Fitting a minibinder to a Bacteroidota aminotransferase-fold enzyme

The surface covered by this binder combines strands and loops with a short stretch of helix, and it exposes aromatic, polar and charged side chains. It belongs to a Bacteroidota pyridoxal phosphate-dependent enzyme of the aminotransferase class I/II fold, possibly shown here as just one domain. All structures and effects on binding below are computed predictions, not laboratory measurements.

Target sequence: MGDRYESHLRKLRQTLRINSLQYRRAIAEYFPAETRISQPQGGFFLWVELDKRISTVELYKMALKQGISIAPGRMFTLQNQFDNCMRLRYGLPWSDQLEHTLKTLGTLAKSLYTL

Starting binder sequence: SENDSFNLSRDQLRKIFEELKRKLERAKREGAPEEEIIDVKDGLYFLKYLANRNGVDVADFGVDEVLAKYQ

Co-folded model of the target and the binder:
Amino acid sequence: MGDRYESHLRKLRQTLRINSLQYRRAIAEYFPAETRISQPQGGFFLWVELDKRISTVELYKMALKQGISIAPGRMFTLQNQFDNCMRLRYGLPWSDQLEHTLKTLGTLAKSLYTL
Amino acid sequence: SENDSFNLSRDQLRKIFEELKRKLERAKREGAPEEEIIDVKDGLYFLKYLANRNGVDVADFGVDEVLAKYQ
Repeated sequence: MGDRYESHLRKLRQTLRINSLQYRRAIAEYFPAETRISQPQGGFFLWVELDKRISTVELYKMALKQGISIAPGRMFTLQNQFDNCMRLRYGLPWSDQLEHTLKTLGTLAKSLYTL
Repeated sequence: SENDSFNLSRDQLRKIFEELKRKLERAKREGAPEEEIIDVKDGLYFLKYLANRNGVDVADFGVDEVLAKYQ
């Protein structure tokens, strides 16, 4: 039975699972050691919590200069929450460029560790 | 011992939900790009995660109903 719709859905789910595993590995390797990752059910994203000293609004600004766009946690509420958090979607195909992007993001995050 | 980002009261969660709900309703009404709609939906999924982590019952907020309505 050739259910192209079902085959497409299986491939999509497998790709997203592989992508999420690669994102988690890269974050563990390149991001500050205290970084925590949550993967809420229902969405295709990781919620990343950095050390509380790291502002993800500032990280966003630095990353944008290098062509990297993240969603800082303050984007999701005005309740003065999530200043050290960001959302990373893992729907993009895994690639060497994406790994380099995560390495760059990790380096920038480490540079914000001061103050 | 608790992280400030994840130690949220029911009232704080409700306020965040109402902010996200308003954003989603506006985005759908105004024909916003799908990326913006996905961003808000991700926020709603994260809200459910936070509620569960804090042991806070938010079923009466209607998060799932909002997600279903604005697929």

The 71-residue binder meets the target through its N-terminal loop and first two helices. Every edit is made in the binder, and each design is compared with the baseline, the best design so far.

Problem: How does the starting binder respond to Leu50Asp, in its second helix?

Solution: With a large predicted loss. Leu50 rests against the target's Phe82, and with aspartate the model finds no reliable binding arrangement. A carboxylate is probably a poor substitute for hydrocarbon beside this aromatic ring. Leucine stays.

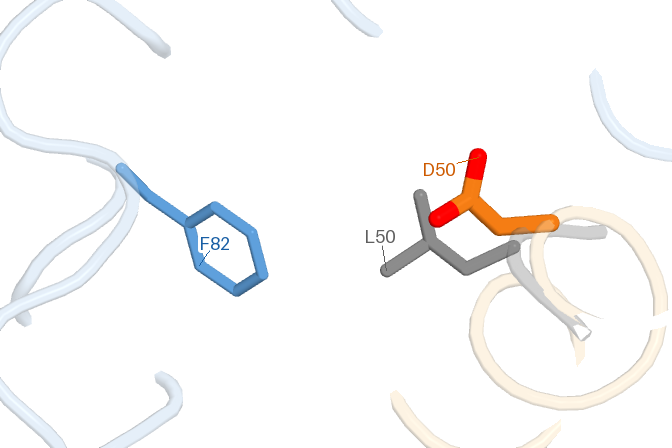
Leu50Asp is laid onto the earlier pose beside target Phe82, with the old side chain gray, the new one orange and target residues blue. Here and below, any dashes link polar atoms that lie close in one sampled model; the text counts only contacts that most of the models share.

Problem: What happens when Asn3Asp, Lys15Glu, Asp39Asn and Tyr49Glu are made together?

Solution: The design ranks far worse and has no dependable pose. In the baseline, Asn3, Lys15 and Tyr49 contact the target's Glu49, Gln79 and Ser38/Pro40, respectively. Asp39 forms salt bridges with target Arg87 and Arg89, which neutral asparagine cannot do. That is one plausible cause, but the edits cannot be separated, and none is kept.

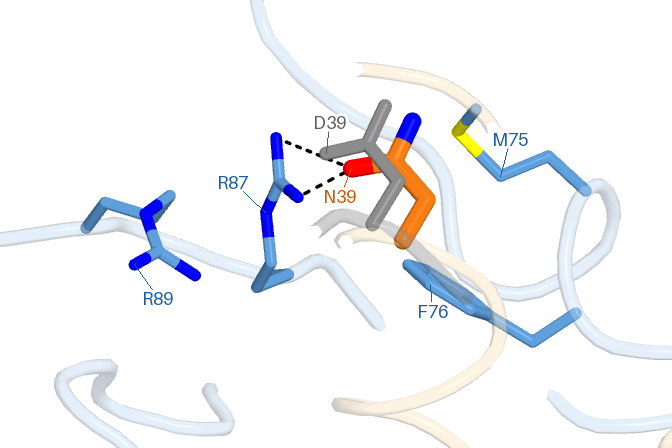
Asp39Asn is shown with target Met75, Phe76, Arg87 and Arg89.

Problem: Where do Ser5Thr, Glu19Asn, Ile38Met and Ala51Ile take the design?

Solution: To a predicted gain. In the N-terminal loop, Thr5 hydrogen-bonds to the target's Glu49, which serine only grazed. In the first helix, Asn19 gives up glutamate's hydrogen bonds to the target's Thr77–Gln79 loop and lies against Leu78 there. Met38 leans on target Arg89 as isoleucine did, while Ile51 makes no lasting contact. No single edit can claim the gain, and all four enter the baseline.

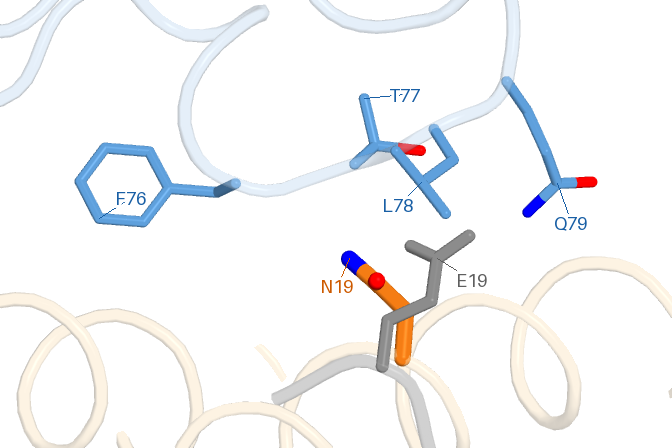
Glu19Asn is shown with target Phe76, Thr77, Leu78 and Gln79.

Problem: What does Gly43Leu do in the binder's second helix?

Solution: It is predicted to be severely damaging. The glycine only brushes the target's Phe76, and with leucine the binder cannot be placed with confidence. The likely reason is space: having no side chain may let the helix approach closely. Glycine remains.

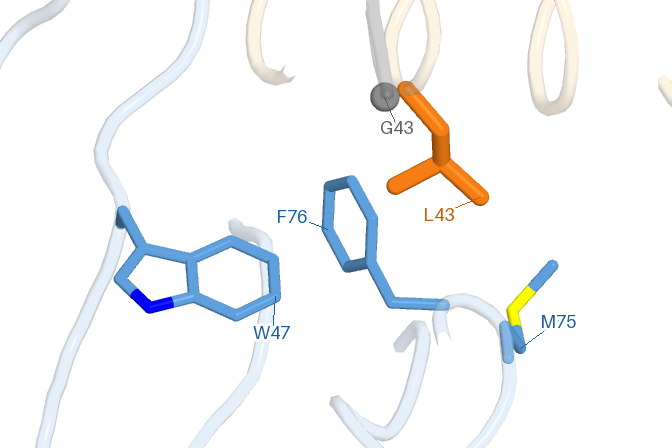
Gly43Leu is shown with target Trp47, Met75 and Phe76.

Problem: How do Asn3Asp, Glu35Asp, Met38Arg and Asp39Asn fare as a group?

Solution: They are computed to be strongly unfavorable, leaving no trustworthy pose. Asn3 hardly reaches the target, but Glu35, Met38 and Asp39 all meet its Arg89. The edits shorten one acid, neutralize another and add a positive charge, which may together spoil the match to this basic patch. The baseline stands.

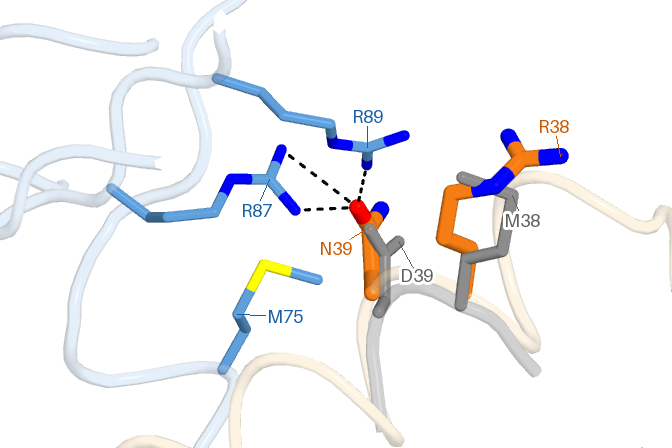
Asp39Asn and Met38Arg are shown with target Met75, Arg87 and Arg89.

Problem: What follows from Phe6Tyr, which adds a hydroxyl in the N-terminal loop?

Solution: A large predicted gain. Phenylalanine lies against the target's Trp47. Tyrosine keeps that contact, hydrogen-bonds to Trp47 and Glu49, and also reaches target Phe82. It probably suits a spot that offers both aromatic surface and polar partners. Nearby, binder Thr5 trades its bond to Glu49 for a backbone hydrogen bond to target Gln81, and binder Gln12 settles against target Gln79 as Lys15 leaves it. Tyr6 joins the baseline.

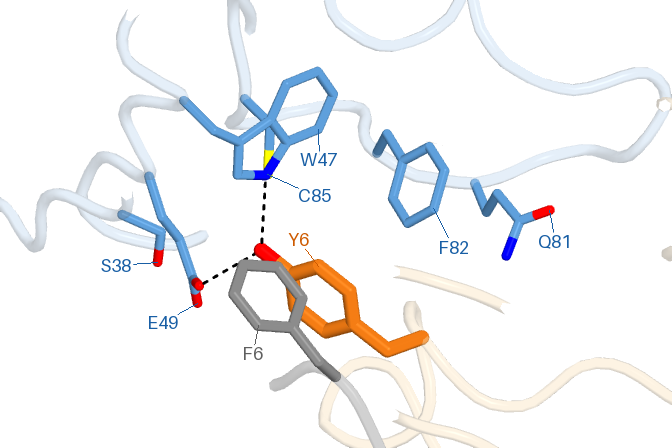
Phe6Tyr is shown with target Ser38, Trp47, Glu49, Gln81, Phe82 and Cys85.

Problem: What is the effect of Asp42Leu, Tyr45Pro, Phe46Leu and Leu50Tyr, all along the second helix?

Solution: The design ranks much worse, with no convincing placement. Asp42 pairs with the target's Arg87 and Arg89, and Tyr45 covers its Gly42, Gly43 and Phe45. Phe46 and Leu50 share target Phe82. Lost charge, altered packing and a helix-disrupting proline could each contribute, so the set is dropped without a single culprit.

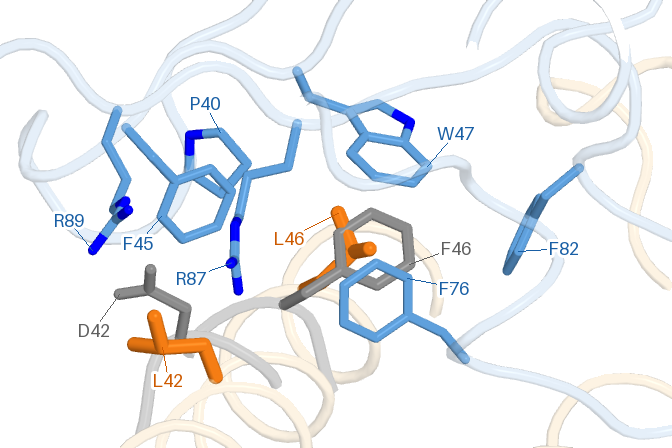
Phe46Leu and Asp42Leu are shown with target Phe45, Trp47, Phe76, Phe82, Arg87 and Arg89.

Problem: How does the combination of Thr5Ile, Lys15Glu, Met38Arg and Lys48Ala compare?

Solution: It gives a predicted loss, and the binder adopts a different pose. Ile5 lacks threonine's backbone bond to target Gln81 and lies against the target's Trp47, Phe76 and Phe82. Glu15 contacts target Leu78, Arg38 loses methionine's contact with target Arg89, and position 48 stays off the interface. The new hydrophobic contacts apparently do not pay for the rearrangement. Nothing is carried forward.

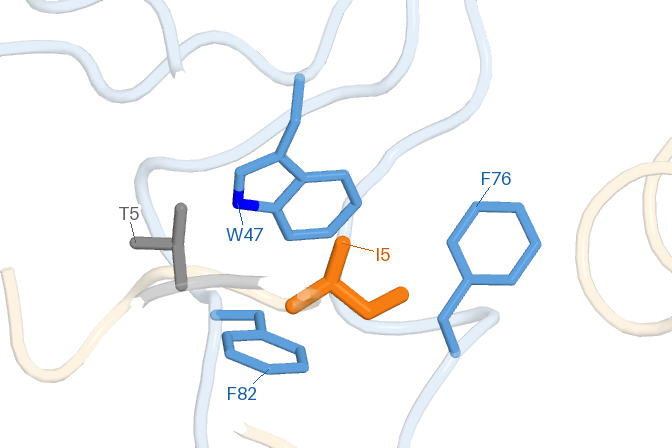
Thr5Ile is shown with target Trp47, Phe76 and Phe82, with the old binder laid onto the new pose.

Problem: And what about Thr5Leu by itself?

Solution: A large loss is predicted, and the pose becomes uncertain. Thr5 touches the target's Phe82 and bonds to its Gln81 through the backbone, which leucine could also do, so contacts alone do not explain the result. A small polar residue may better preserve the loop's shape. Threonine stays.

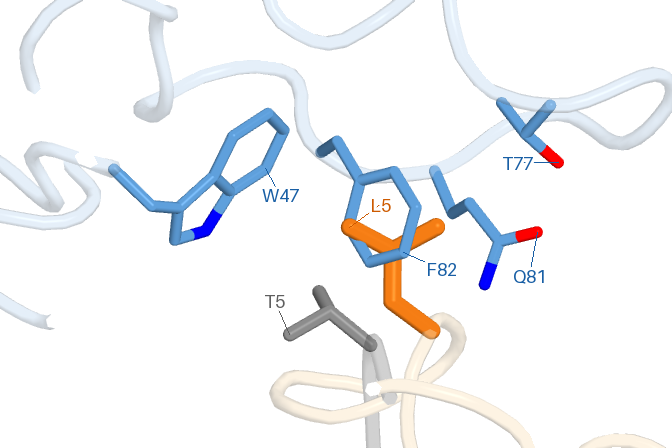
Thr5Leu is laid onto the earlier pose near target Trp47, Thr77, Gln81 and Phe82.

Problem: What comes of Asp42Ser, in the middle of the second helix?

Solution: It is computed to be highly unfavorable, and no reliable complex emerges. Aspartate sits against the target's Phe45 and forms salt bridges with its Arg87 and Arg89. Serine is polar but shorter and uncharged, which suggests that polarity alone is insufficient here. Asp42 is retained.

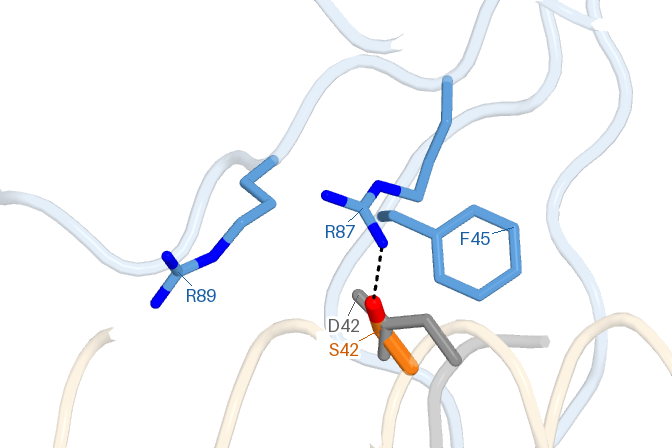
Asp42Ser is shown with target Phe45, Arg87 and Arg89.

Problem: How do Leu8Ser, Gln12Leu, Phe46Met and Leu50Met perform together?

Solution: They rank far below the baseline, without a settled pose. Leu8 lies along the target's Gln79 and Gln81, and Gln12 hydrogen-bonds to that same Gln79. Serine offers less surface, and a leucine side chain cannot hydrogen-bond. The flexible methionines may also fit the target's aromatic rings less snugly than Phe46 and Leu50. The blame is unresolved, and all are discarded.

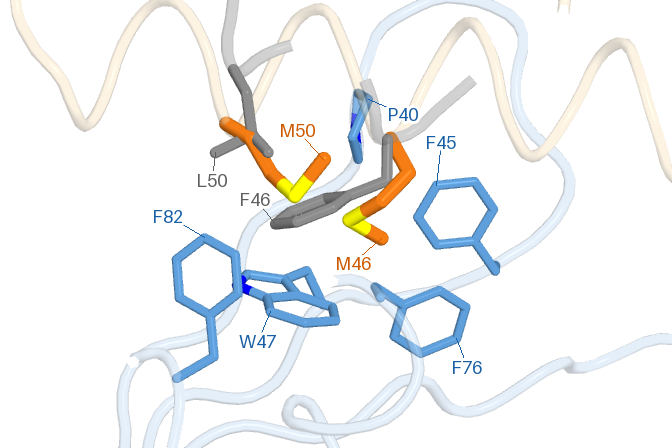
Phe46Met and Leu50Met are shown with target Pro40, Phe45, Trp47, Phe76 and Phe82.

Problem: What does Phe46Ile do alone?

Solution: It ranks worse. Phenylalanine contacts the target's Trp47, Phe76 and Phe82. Isoleucine keeps Trp47 and Phe76 and picks up target Phe45, but no longer reaches Phe82. Binder Thr5 also loses its backbone bond to target Gln81. A ring seems to span this aromatic cluster better than a smaller branched chain, and Phe46 stays.

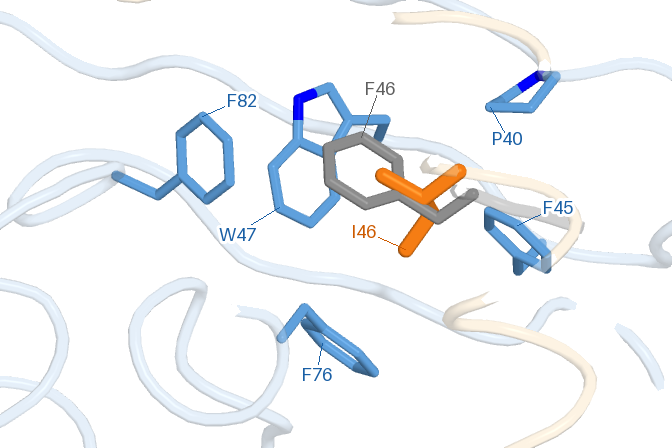
Phe46Ile is shown with target Pro40, Phe45, Trp47, Phe76 and Phe82.

Problem: What results from Leu8Ala, Asn19Asp, Phe46Leu and Tyr49Phe?

Solution: A large predicted loss, with a shifted pose. Ala8 scarcely reaches target Gln79, Asp19 leaves target Leu78, and Leu46, like isoleucine, misses target Phe82. Phe49 adds the target's Ser38 and Trp47 to tyrosine's contact with Pro40, and the binder's N-terminus finds new hydrogen bonds. Meanwhile, unedited Tyr6 loses its own hydrogen bonds, which may outweigh those additions. The baseline is unchanged.

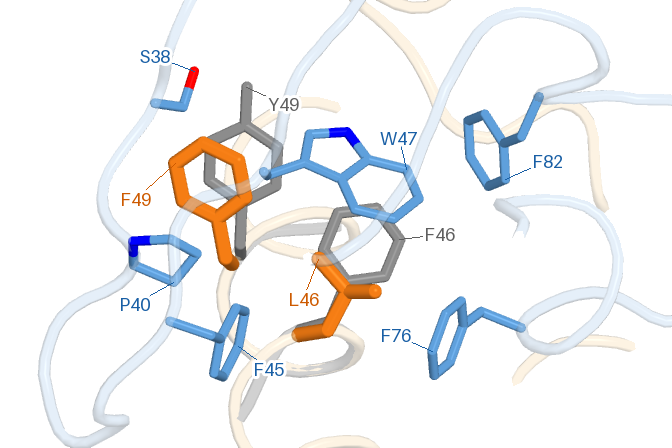
Phe46Leu and Tyr49Phe are shown with target Ser38, Pro40, Phe45, Trp47, Phe76 and Phe82.

Problem: Where does a design with Thr5Arg, Glu35Tyr, Tyr45Ser and Tyr49Ala land?

Solution: It ranks far worse, and the model cannot position it reliably. Tyr45 and Tyr49 cover the target's loop from Pro40 to Gly43, and small replacements would probably leave it bare. However, Thr5 beside target Phe82 and Glu35 at the fringe of target Arg89 also change, so the cause is uncertain. None is adopted.

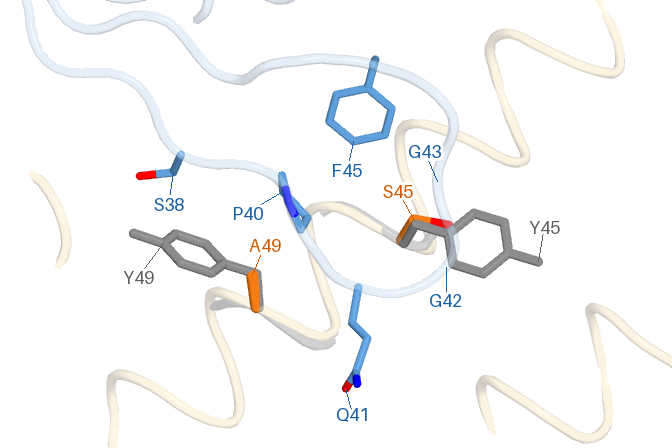
Tyr45Ser and Tyr49Ala are laid onto the earlier pose near target Ser38, Pro40, Gly42, Gly43 and Phe45.

Problem: How does an aromatic ring serve in Asp42Phe?

Solution: It is predicted to be very damaging. Phenylalanine still lies against the target's Phe45 and Arg87, but the salt bridges vanish, and binder Tyr45 loses contact with target Gly43 and Phe45. Taken with the serine result, this suggests that the position needs a compact negative charge. Aspartate remains.

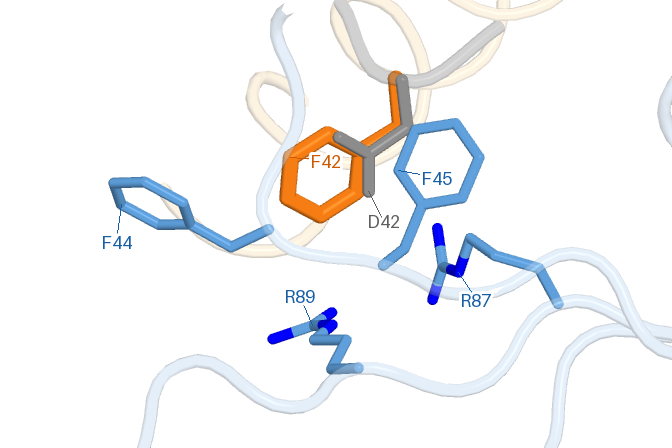
Asp42Phe is shown with target Phe44, Phe45, Arg87 and Arg89.

Problem: What does Leu8Glu bring to the N-terminal loop?

Solution: A steep predicted loss, with no credible pose. Leu8 rests on the target's Gln79 and Gln81. Although these partners are polar, their side chains also offer nonpolar surface, which leucine likely covers better than a charged group can. Leu8 is kept.

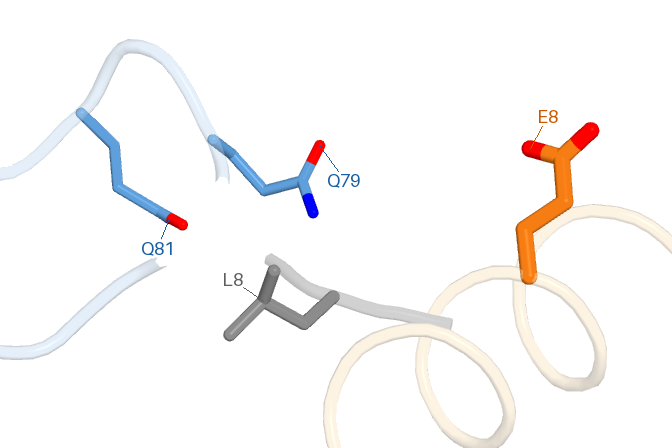
Leu8Glu is laid onto the earlier pose beside target Gln79 and Gln81.

Problem: How do Asn3Asp, Tyr6His, Lys15Ser and Asp39Glu work out?

Solution: The set is computed to be strongly unfavorable, and its placement is unreliable. Asn3 and Lys15 have little or no contact in the baseline. Histidine may not reproduce Tyr6's bonds to the target's Trp47 and Glu49, while glutamate keeps Asp39's charge but changes its reach toward target Arg87 and Arg89. Either could matter, and the baseline holds.

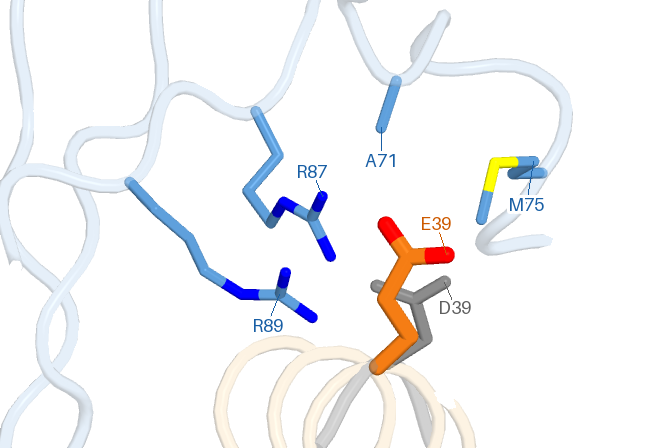
Asp39Glu is laid onto the earlier pose near target Ala71, Met75, Arg87 and Arg89.

Problem: What is the effect of Asn52Glu, further along the second helix?

Solution: It is predicted to be advantageous. Neither side chain makes steady contact with the target, although binder Phe46 now also meets target Phe45. Glutamate may favor the helix more than asparagine does, but the contacts do not establish a cause. Glu52 is carried forward.

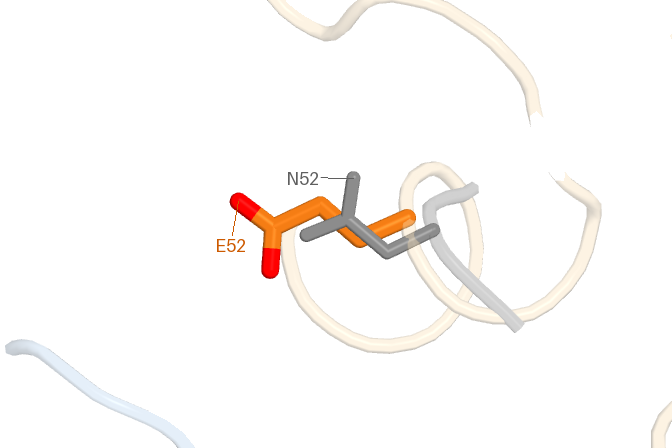
Asn52Glu is shown with no target residue close enough to be drawn.

This last design is the best overall, ranking far better than the start with a confidently predicted interface. It carries Ser5Thr, Phe6Tyr, Glu19Asn, Ile38Met, Ala51Ile and Asn52Glu.

Final binder sequence: SENDTYNLSRDQLRKIFENLKRKLERAKREGAPEEEIMDVKDGLYFLKYLIERNGVDVADFGVDEVLAKYQ

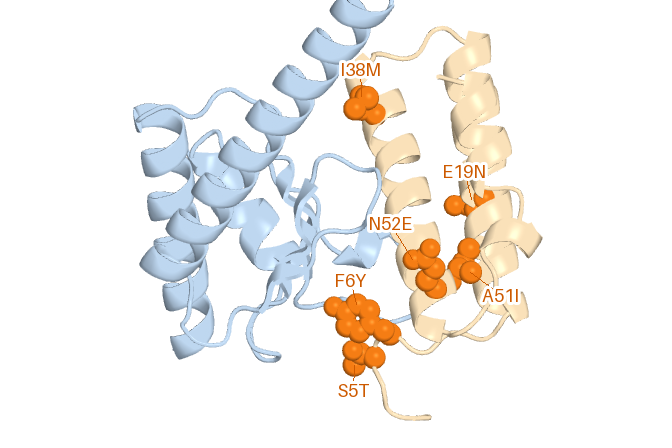
The final complex has the target in pale blue, the binder in pale orange and side chains that differ from the start as orange spheres.

So what does this target want? The predictions favor binder acids at 39 and 42 facing target Arg87 and Arg89, with the clearest evidence for Asp42. Against the target's aromatic cluster, they favor phenylalanine at binder position 46, leucine at 50 and room left by glycine at 43. Tyrosine at 6 supplies both a ring and hydrogen bonds for target Trp47 and Glu49, supported by a small polar residue at 5 and leucine at 8. Binder Tyr45 and Tyr49 cover the target's Pro40–Gly43 loop and Gln12 bonds to target Gln79, though these were changed only in groups. The predictions argue against neutralizing position 42, placing acids at 8 or 50, putting leucine at 5 or 43, and giving up the ring at 46.